An antibody Fv against hepatic lectin from Dacini

The starting design was an antibody Fv of 222 residues, modelled with both chains resting on a largely loop-built face of hepatic lectin from Dacini. Structures and binding effects here are presumably sensible estimates from structure prediction, and none was measured.

Target: MKQAVILIAFLAALAQHVRAVELNVSKPVEGEDVLAKKIESRINGRIAPVDGERFIVSLSRMNWFAAYGFCSQQNAKLLSLELGKDDIKKQQFTDFINLYHIQIRNYWLSGNRLEDDITFRWGLGGLPLSYTDWAKNEPDNFGGQQRCMRLYTDMTWDDDGCVSINYAACQKY

Starting design: VH: EVQLVESGGGLIQPGGSLRLSCVVSGFKISDHAMSWIRQAPGKGLEWVSVILFGDFTYYADSVKGRFTISRDSSQNTLYLQMNSLRAEDTAVYYCARLGKNRDAWGQGTLVTVSS VL: DIQMTQSPSPLSASVGDRVTITCQASQDIDYDLNWYQQKPGKAPKLLIHDSSNLHAGVPSRFSGSGSGTDFTFTISSLQPEDIATYYCQQDEEGPWTFGGGTKVEIK

The two are predicted to dock like this:
Amino acid sequence: MKQAVILIAFLAALAQHVRAVELNVSKPVEGEDVLAKKIESRINGRIAPVDGERFIVSLSRMNWFAAYGFCSQQNAKLLSLELGKDDIKKQQFTDFINLYHIQIRNYWLSGNRLEDDITFRWGLGGLPLSYTDWAKNEPDNFGGQQRCMRLYTDMTWDDDGCVSINYAACQKY
Amino acid sequence: EVQLVESGGGLIQPGGSLRLSCVVSGFKISDHAMSWIRQAPGKGLEWVSVILFGDFTYYADSVKGRFTISRDSSQNTLYLQMNSLRAEDTAVYYCARLGKNRDAWGQGTLVTVSS
Amino acid sequence: DIQMTQSPSPLSASVGDRVTITCQASQDIDYDLNWYQQKPGKAPKLLIHDSSNLHAGVPSRFSGSGSGTDFTFTISSLQPEDIATYYCQQDEEGPWTFGGGTKVEIK
């Protein structure tokens, strides 16, 4: 019932896209893909995330703990940028955001200092950061409770309160 | 030291084109999101466009399809190509690196669109 | 787009007065709000980021507060050099929109 409607809308969007560009041999990246995803989410009665090849992003803001759980429920994990500004996932994530015409937003990263309130680590029980991509004068620990990391709108790192609300960014295994 | 220097402004008739340049020193523009912000005479600040890491671009609705942001990393220069100019595009145009602790602005270049 | 509404505009005050400017966002922007000062003929300068963090070199008479949708900028004791237009700007979500500005005048 709902799956049949979703499949029809997706196939229609895909077929229309292929026809439109087939004569010119161009990449199949259009607002039609975004529209198909948006239609699918409304049919399911909830705002579904944007699900791409390597990444999933939520369309609702949530705290860090909810984002951690959200990514797990998607069979993914919160985005980690282990190589700092040179991490290939930074470019891949930027490409994904632009491919799907997603707004420039703040996204949770897996980085946190919850274990000792000092050392930032990737995920829970993860390794300490080896490389960084902090915004200038970050982390600033504003309010004394900024234990979680986010990808700021300029695509560098910022610390934030773990109960603050940002969008979830998940990387697929 | 960080410096951003805009140029290319001037008087142009409606429907004309101009290309603004912003020469940057003190940081590599390829490492940052770079913006154009404009201010019409006696009015407030309006964000116009940004070029992101990886050279993806985003535009205010008022300029989509008419303006193109780009950069040349070898010359460390940001550009704004402005086509089909209208009277409402009259403004001082600022080149900026917007970002909490990374904020940096040029002094602006005036574009006047008048018959 | 997130709309930013500033008040008052304009504002007249005497040297030594406490000046208060408010900014309202059309949706919750958490703490992602900056304040800029622009003097006539000059580029804007960042004063405050993340609602209340003073930018390096900014005098302590400037302060900010608020979260969510309602934000306040305060000059504790207005000085002659503070004649300027003040803008709020959100960086929660692109495009990074500015408020309409508050021109502060001495009288």

Numbering is sequential along each chain; binder residues are marked VH or VL, and unmarked ones are the target's. VH CDR-H2 lay against the helix spanning Lys90 to Asn98, CDR-H3 reached Asp154 and Asp158, and VL CDR-L3 ran alongside Gln103 to Asn106. Each candidate was compared with the parent, the best design up to then.

With VH G54N, the target was predicted to be held about as tightly as before. VH Gly54 had only grazed Gln91, whereas Asn packed against Gln91 and Thr94 and hydrogen-bonded to Asp95. Contacts with Gln103 and Ile104 were lost elsewhere, perhaps offsetting this, and the parent stayed.

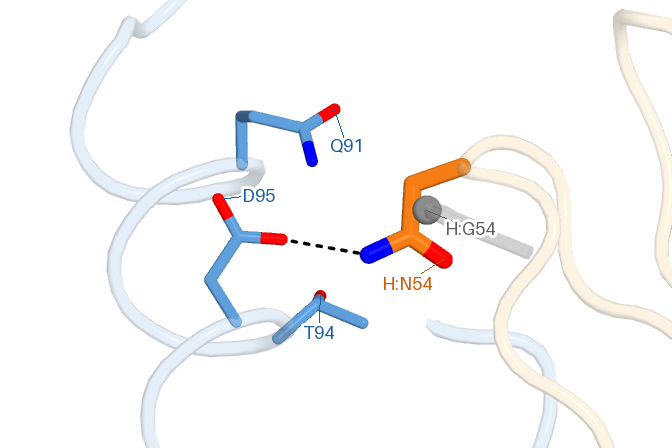
VH G54N beside Gln91, Thr94 and Asp95, with the old side chain gray, the new one orange and the target blue. Here and below, any dashes link polar atoms that lie close in one sampled model; the text counts only contacts that most of the models share.

The mutation VH K100M made the modelled hold far looser and was dropped. VH Lys100 had packed against Tyr152 and formed a salt bridge with Asp158, despite lying near the positive Arg150. Met keeps the length but lacks the charge, and no reliable binding pose emerged.

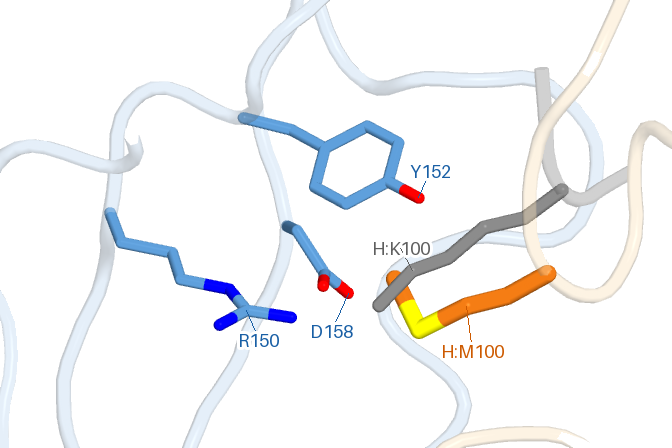
VH K100M with Arg150, Tyr152 and Asp158.

VH N101L read as a probable large loss in affinity and was discarded. VH Asn101 had touched Asn137 and hydrogen-bonded to Glu138. With Leu the complex could not be placed with confidence, possibly because a branched hydrophobic group suits this polar loop poorly.

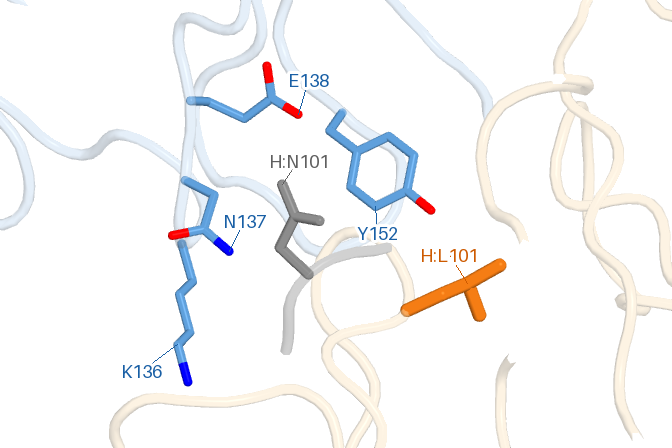
VH N101L laid onto the parent's pose, near Lys136, Asn137 and Glu138.

Had VL E93M been adopted, the target would be expected to be held far more weakly. VL Glu93 had rested against Gln103 and paired with Arg105. Neutral Met cannot make that salt bridge, which may be why the docking became uncertain.

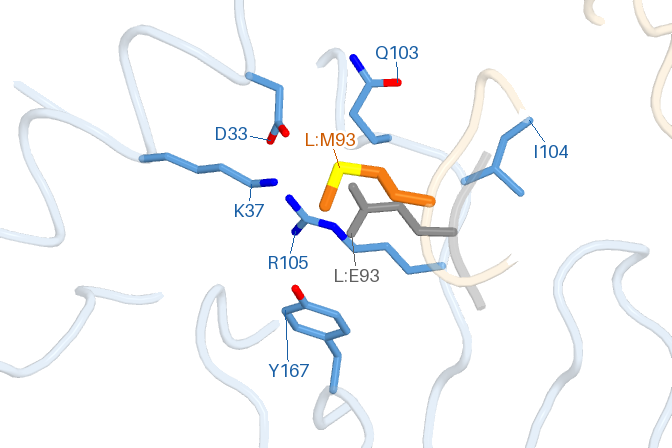
VL E93M with Gln103, Arg105 and Tyr167.

The effect of VL Y31R was a tighter predicted hold, and this candidate became the parent. Neither Tyr nor Arg touched the target consistently, so the contacts did not explain the gain.

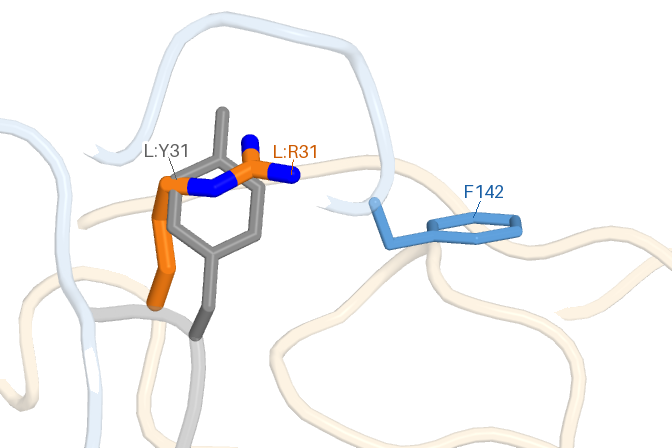
VL Y31R with Phe142.

VL D30N gave a probable gain in affinity and was carried forward. Both Asp and Asn packed against Ile165 and hydrogen-bonded to its backbone, but Asp had put a negative charge near Asp160. Removing that repulsion plausibly outweighed the loss of salt bridges from VL Asp28 to Arg61 and VL Asp50 to Arg150.

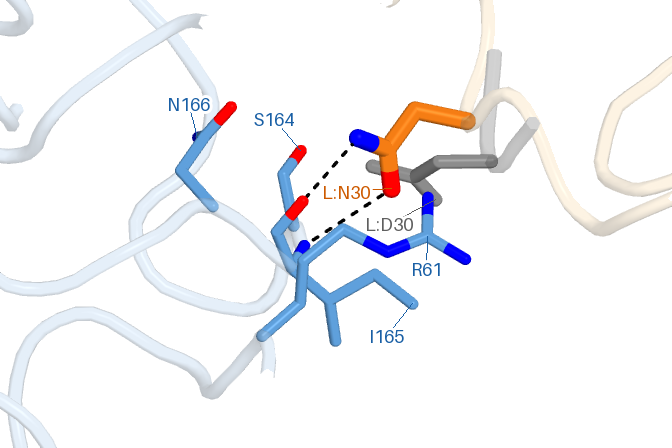
VL D30N with Arg61, Ser164, Ile165 and Asn166.

With VH F56L, the target was predicted to be held more tightly, and the mutation joined the parent. VH Phe56 had touched only Asn98 in that parent, while Leu also reached Thr94. The smaller side chain may have fitted the helix better, and VH Tyr58 and the VL Gly94 backbone picked up contacts with Gln103.

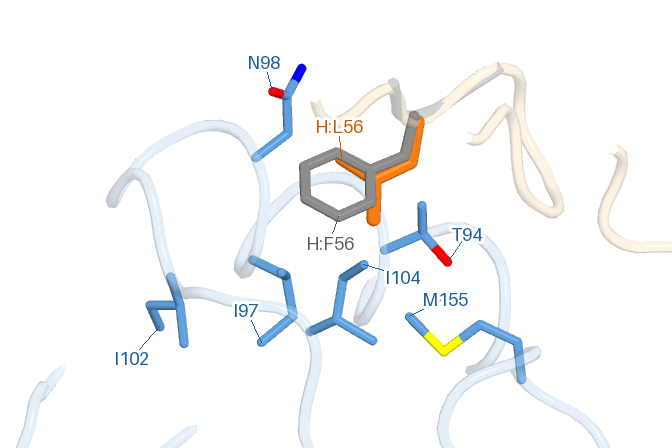
VH F56L with Thr94, Ile97 and Asn98.

VL S52T left the modelled hold essentially unchanged and was not kept. Ser and Thr both leaned on Phe142, and the extra methyl group found no new partner.

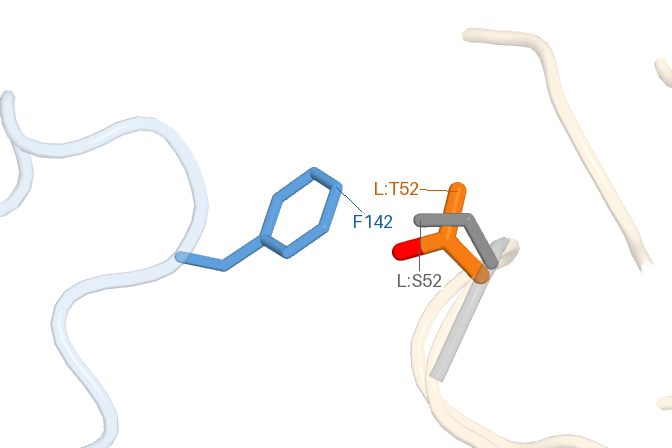
VL S52T with Phe142.

VL H55Q probably made no real difference to predicted affinity, so the parent stood. Neither His nor Gln made lasting contact with the target.

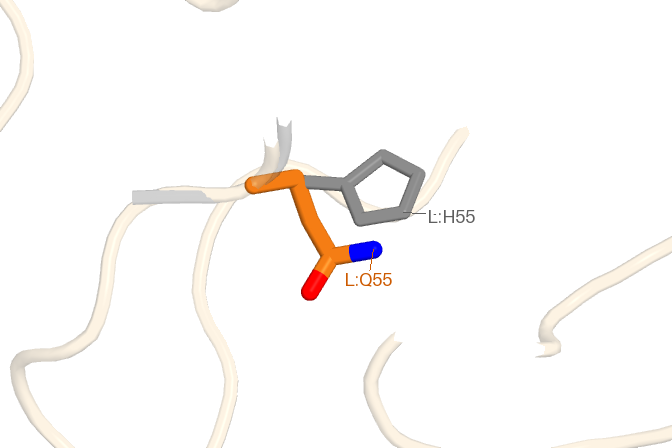
VL H55Q, with no target residue near enough to draw.

Adopting VL G94S would have left the target held far more weakly, by prediction. Ser retained the backbone hydrogen bonds of VL Gly94 to Gln103 and Ile104, and added packing and a hydrogen bond at Ile104, though VL Glu93 stopped packing on Arg105. These contacts hardly account for so large a loss; the loop may need a backbone shape that favors Gly.

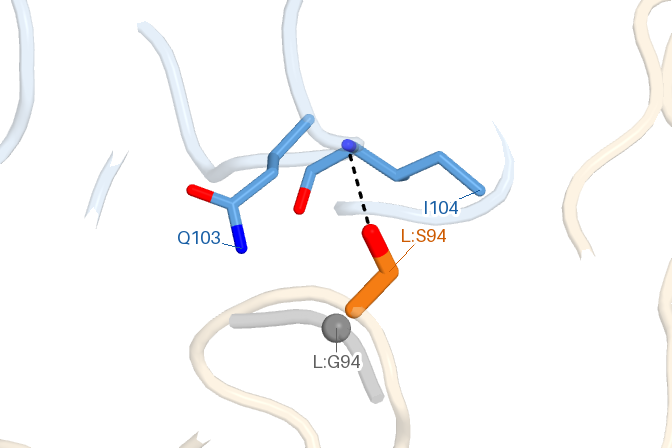
VL G94S with Gln103 and Ile104.

After VH N101G, the computed hold was about the same, and the parent was retained. In this parent VH Asn101 hydrogen-bonded to the Lys136 backbone and touched Asn137, and Gly did neither. Those contacts thus looked dispensable, suggesting that the earlier trouble with Leu came from its hydrophobic bulk.

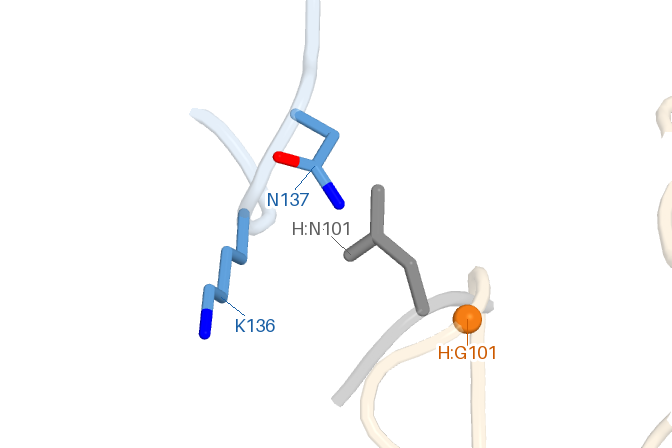
VH N101G with Lys136 and Asn137.

VL G94T came out as a probable loss in affinity and was rejected. Thr packed against Ile104 but gave up the backbone-to-backbone hydrogen bond Gly had made with it, and VL Glu92 lost its backbone bond to Asn106. Both replacements suggested that a side chain here disturbs the loop, though it was unclear why Ser fared worse.

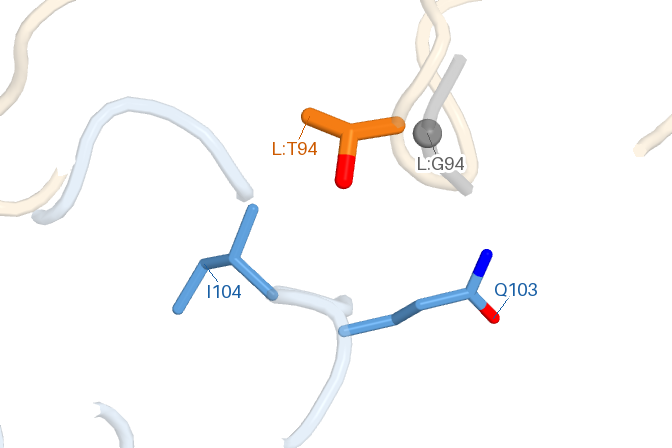
VL G94T with Gln103 and Ile104.

Had VL E92T been adopted, the target would be expected to be held about equally tightly; the parent stayed. Thr lost the salt bridge to Arg61 and the side-chain hydrogen bond to Asn106 that Glu had made. The backbone bond to Asn106 survived and may be what mattered.

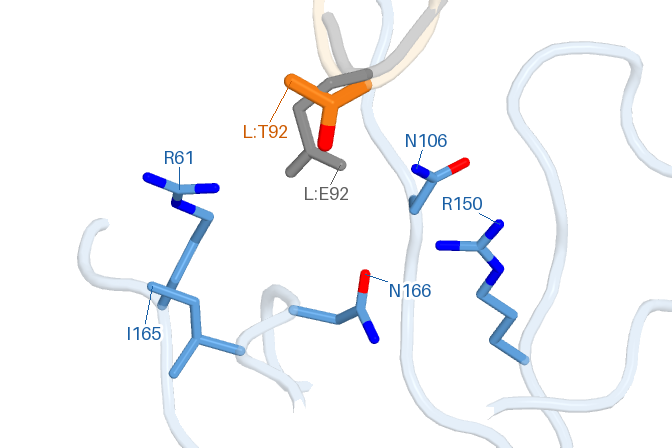
VL E92T with Arg61 and Asn106.

The effect of VL N53T on the modelled hold was negligible, and it was set aside. VL Asn53 had hydrogen-bonded to Asp140 and packed against Phe142, whereas Thr only brushed Phe142. This patch apparently contributed little.

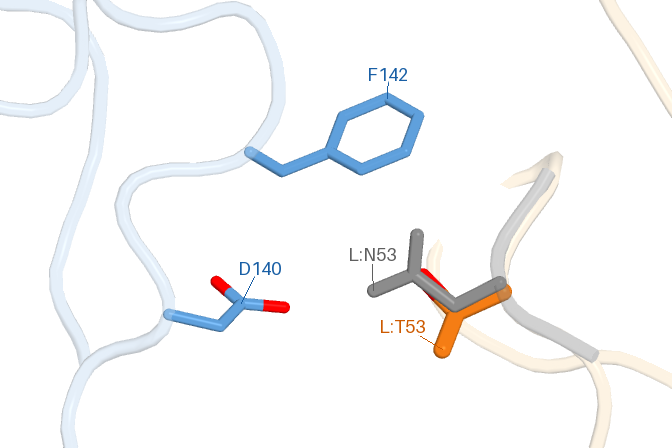
VL N53T with Asp140 and Phe142.

VH Y58L was a probable loss in affinity and went no further. VH Tyr58 had covered Gln103 and Ile104 and hydrogen-bonded to the Ile102 backbone. Leu, lacking both ring and hydroxyl, reached only Ile104, and fresh contacts from neighboring residues did not appear to compensate.

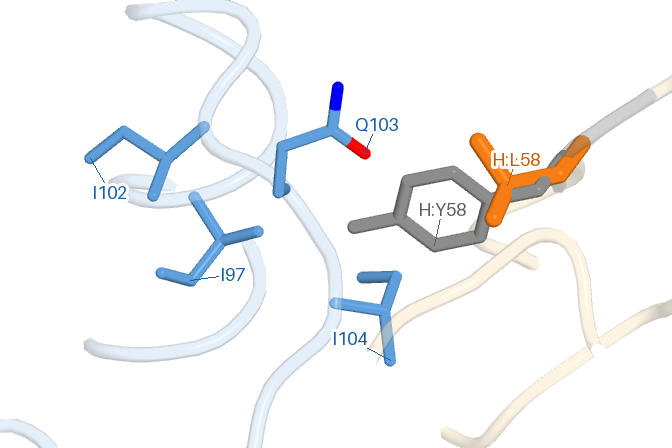
VH Y58L with Ile102, Gln103 and Ile104.

With VH Y58F, the target was predicted to be held much as before, so Tyr remained. Phe lost the hydrogen bond to Ile102 but still covered Gln103 and Ile104. Set beside Leu, this pointed to the aromatic ring as the useful part.

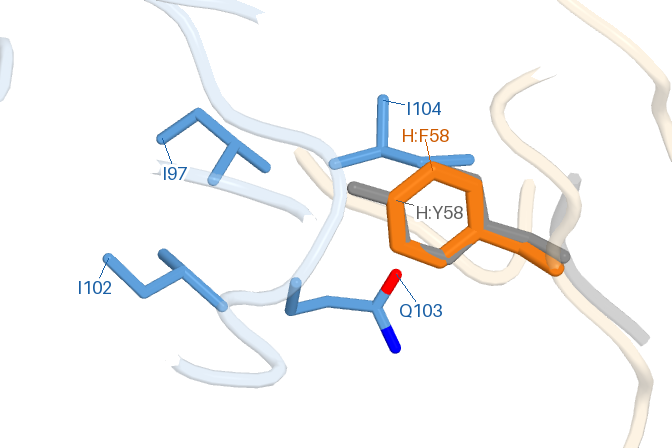
VH Y58F with Ile102, Gln103 and Ile104.

VH K100E loosened the computed hold and was not kept. The Lys salt bridge to Asp158 vanished, Glu only skimmed Lys136, Tyr152 and Asp154, and VH Ala33 lost its contact with Asp154. Together with Met, tried on an earlier parent, this suggested that pairing with Asp158 mattered more than avoiding Arg150.

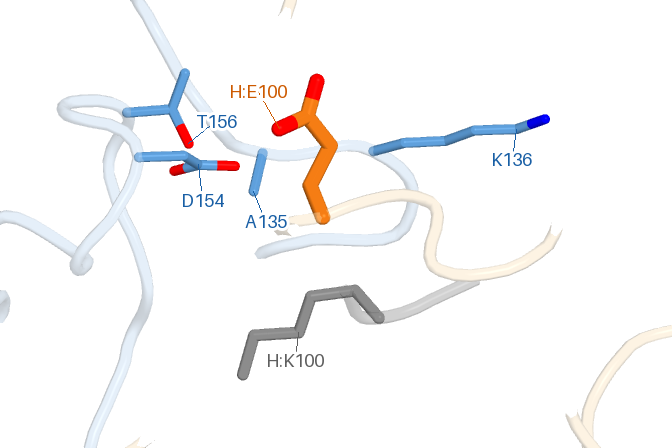
VH K100E near Ala135, Lys136, Asp154 and Thr156, with the parent laid onto the new pose.

The best design overall combined VL Y31R + VL D30N + VH F56L. It was predicted to bind far better than the starting design, with a confidently modelled interface.

Final design: VH: EVQLVESGGGLIQPGGSLRLSCVVSGFKISDHAMSWIRQAPGKGLEWVSVILFGDLTYYADSVKGRFTISRDSSQNTLYLQMNSLRAEDTAVYYCARLGKNRDAWGQGTLVTVSS VL: DIQMTQSPSPLSASVGDRVTITCQASQDINRDLNWYQQKPGKAPKLLIHDSSNLHAGVPSRFSGSGSGTDFTFTISSLQPEDIATYYCQQDEEGPWTFGGGTKVEIK

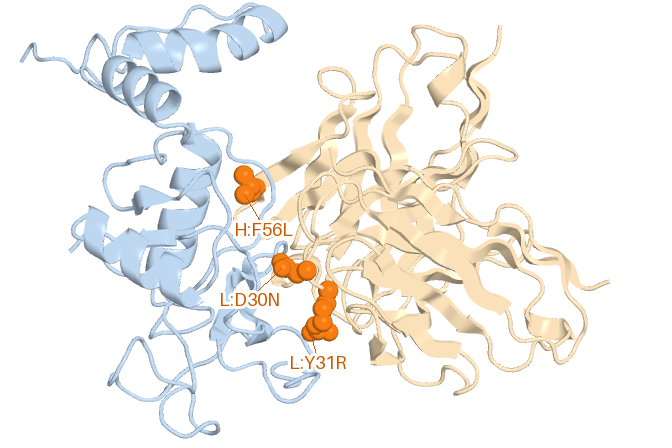
The whole final complex, with the target pale blue, the binder pale orange and the changed side chains as orange spheres.

The predictions favored a binder with Lys at VH 100 facing Asp158, Glu at VL 93 facing Arg105, Gly at VL 94 against the Ile104 backbone, and an aromatic ring at VH 58 over Gln103 and Ile104. They also preferred Leu to Phe at VH 56 on the helix, neutral Asn to Asp at VL 30 near Asp160, and Arg to Tyr at VL 31. Salt bridges from VH Asp31 to Lys85, VH Arg102 to Asp154 and VL Asp32 to Arg150 were present in both starting and final designs but went untested. VH 54 and VL 52, 53, 55 and 92 tolerated the mutations tried. The changes they disfavored were removing the charge at VH 100 or VL 93, reversing it at VH 100, adding a side chain at VL 94, losing the ring at VH 58, and putting a bulky hydrophobic residue at VH 101.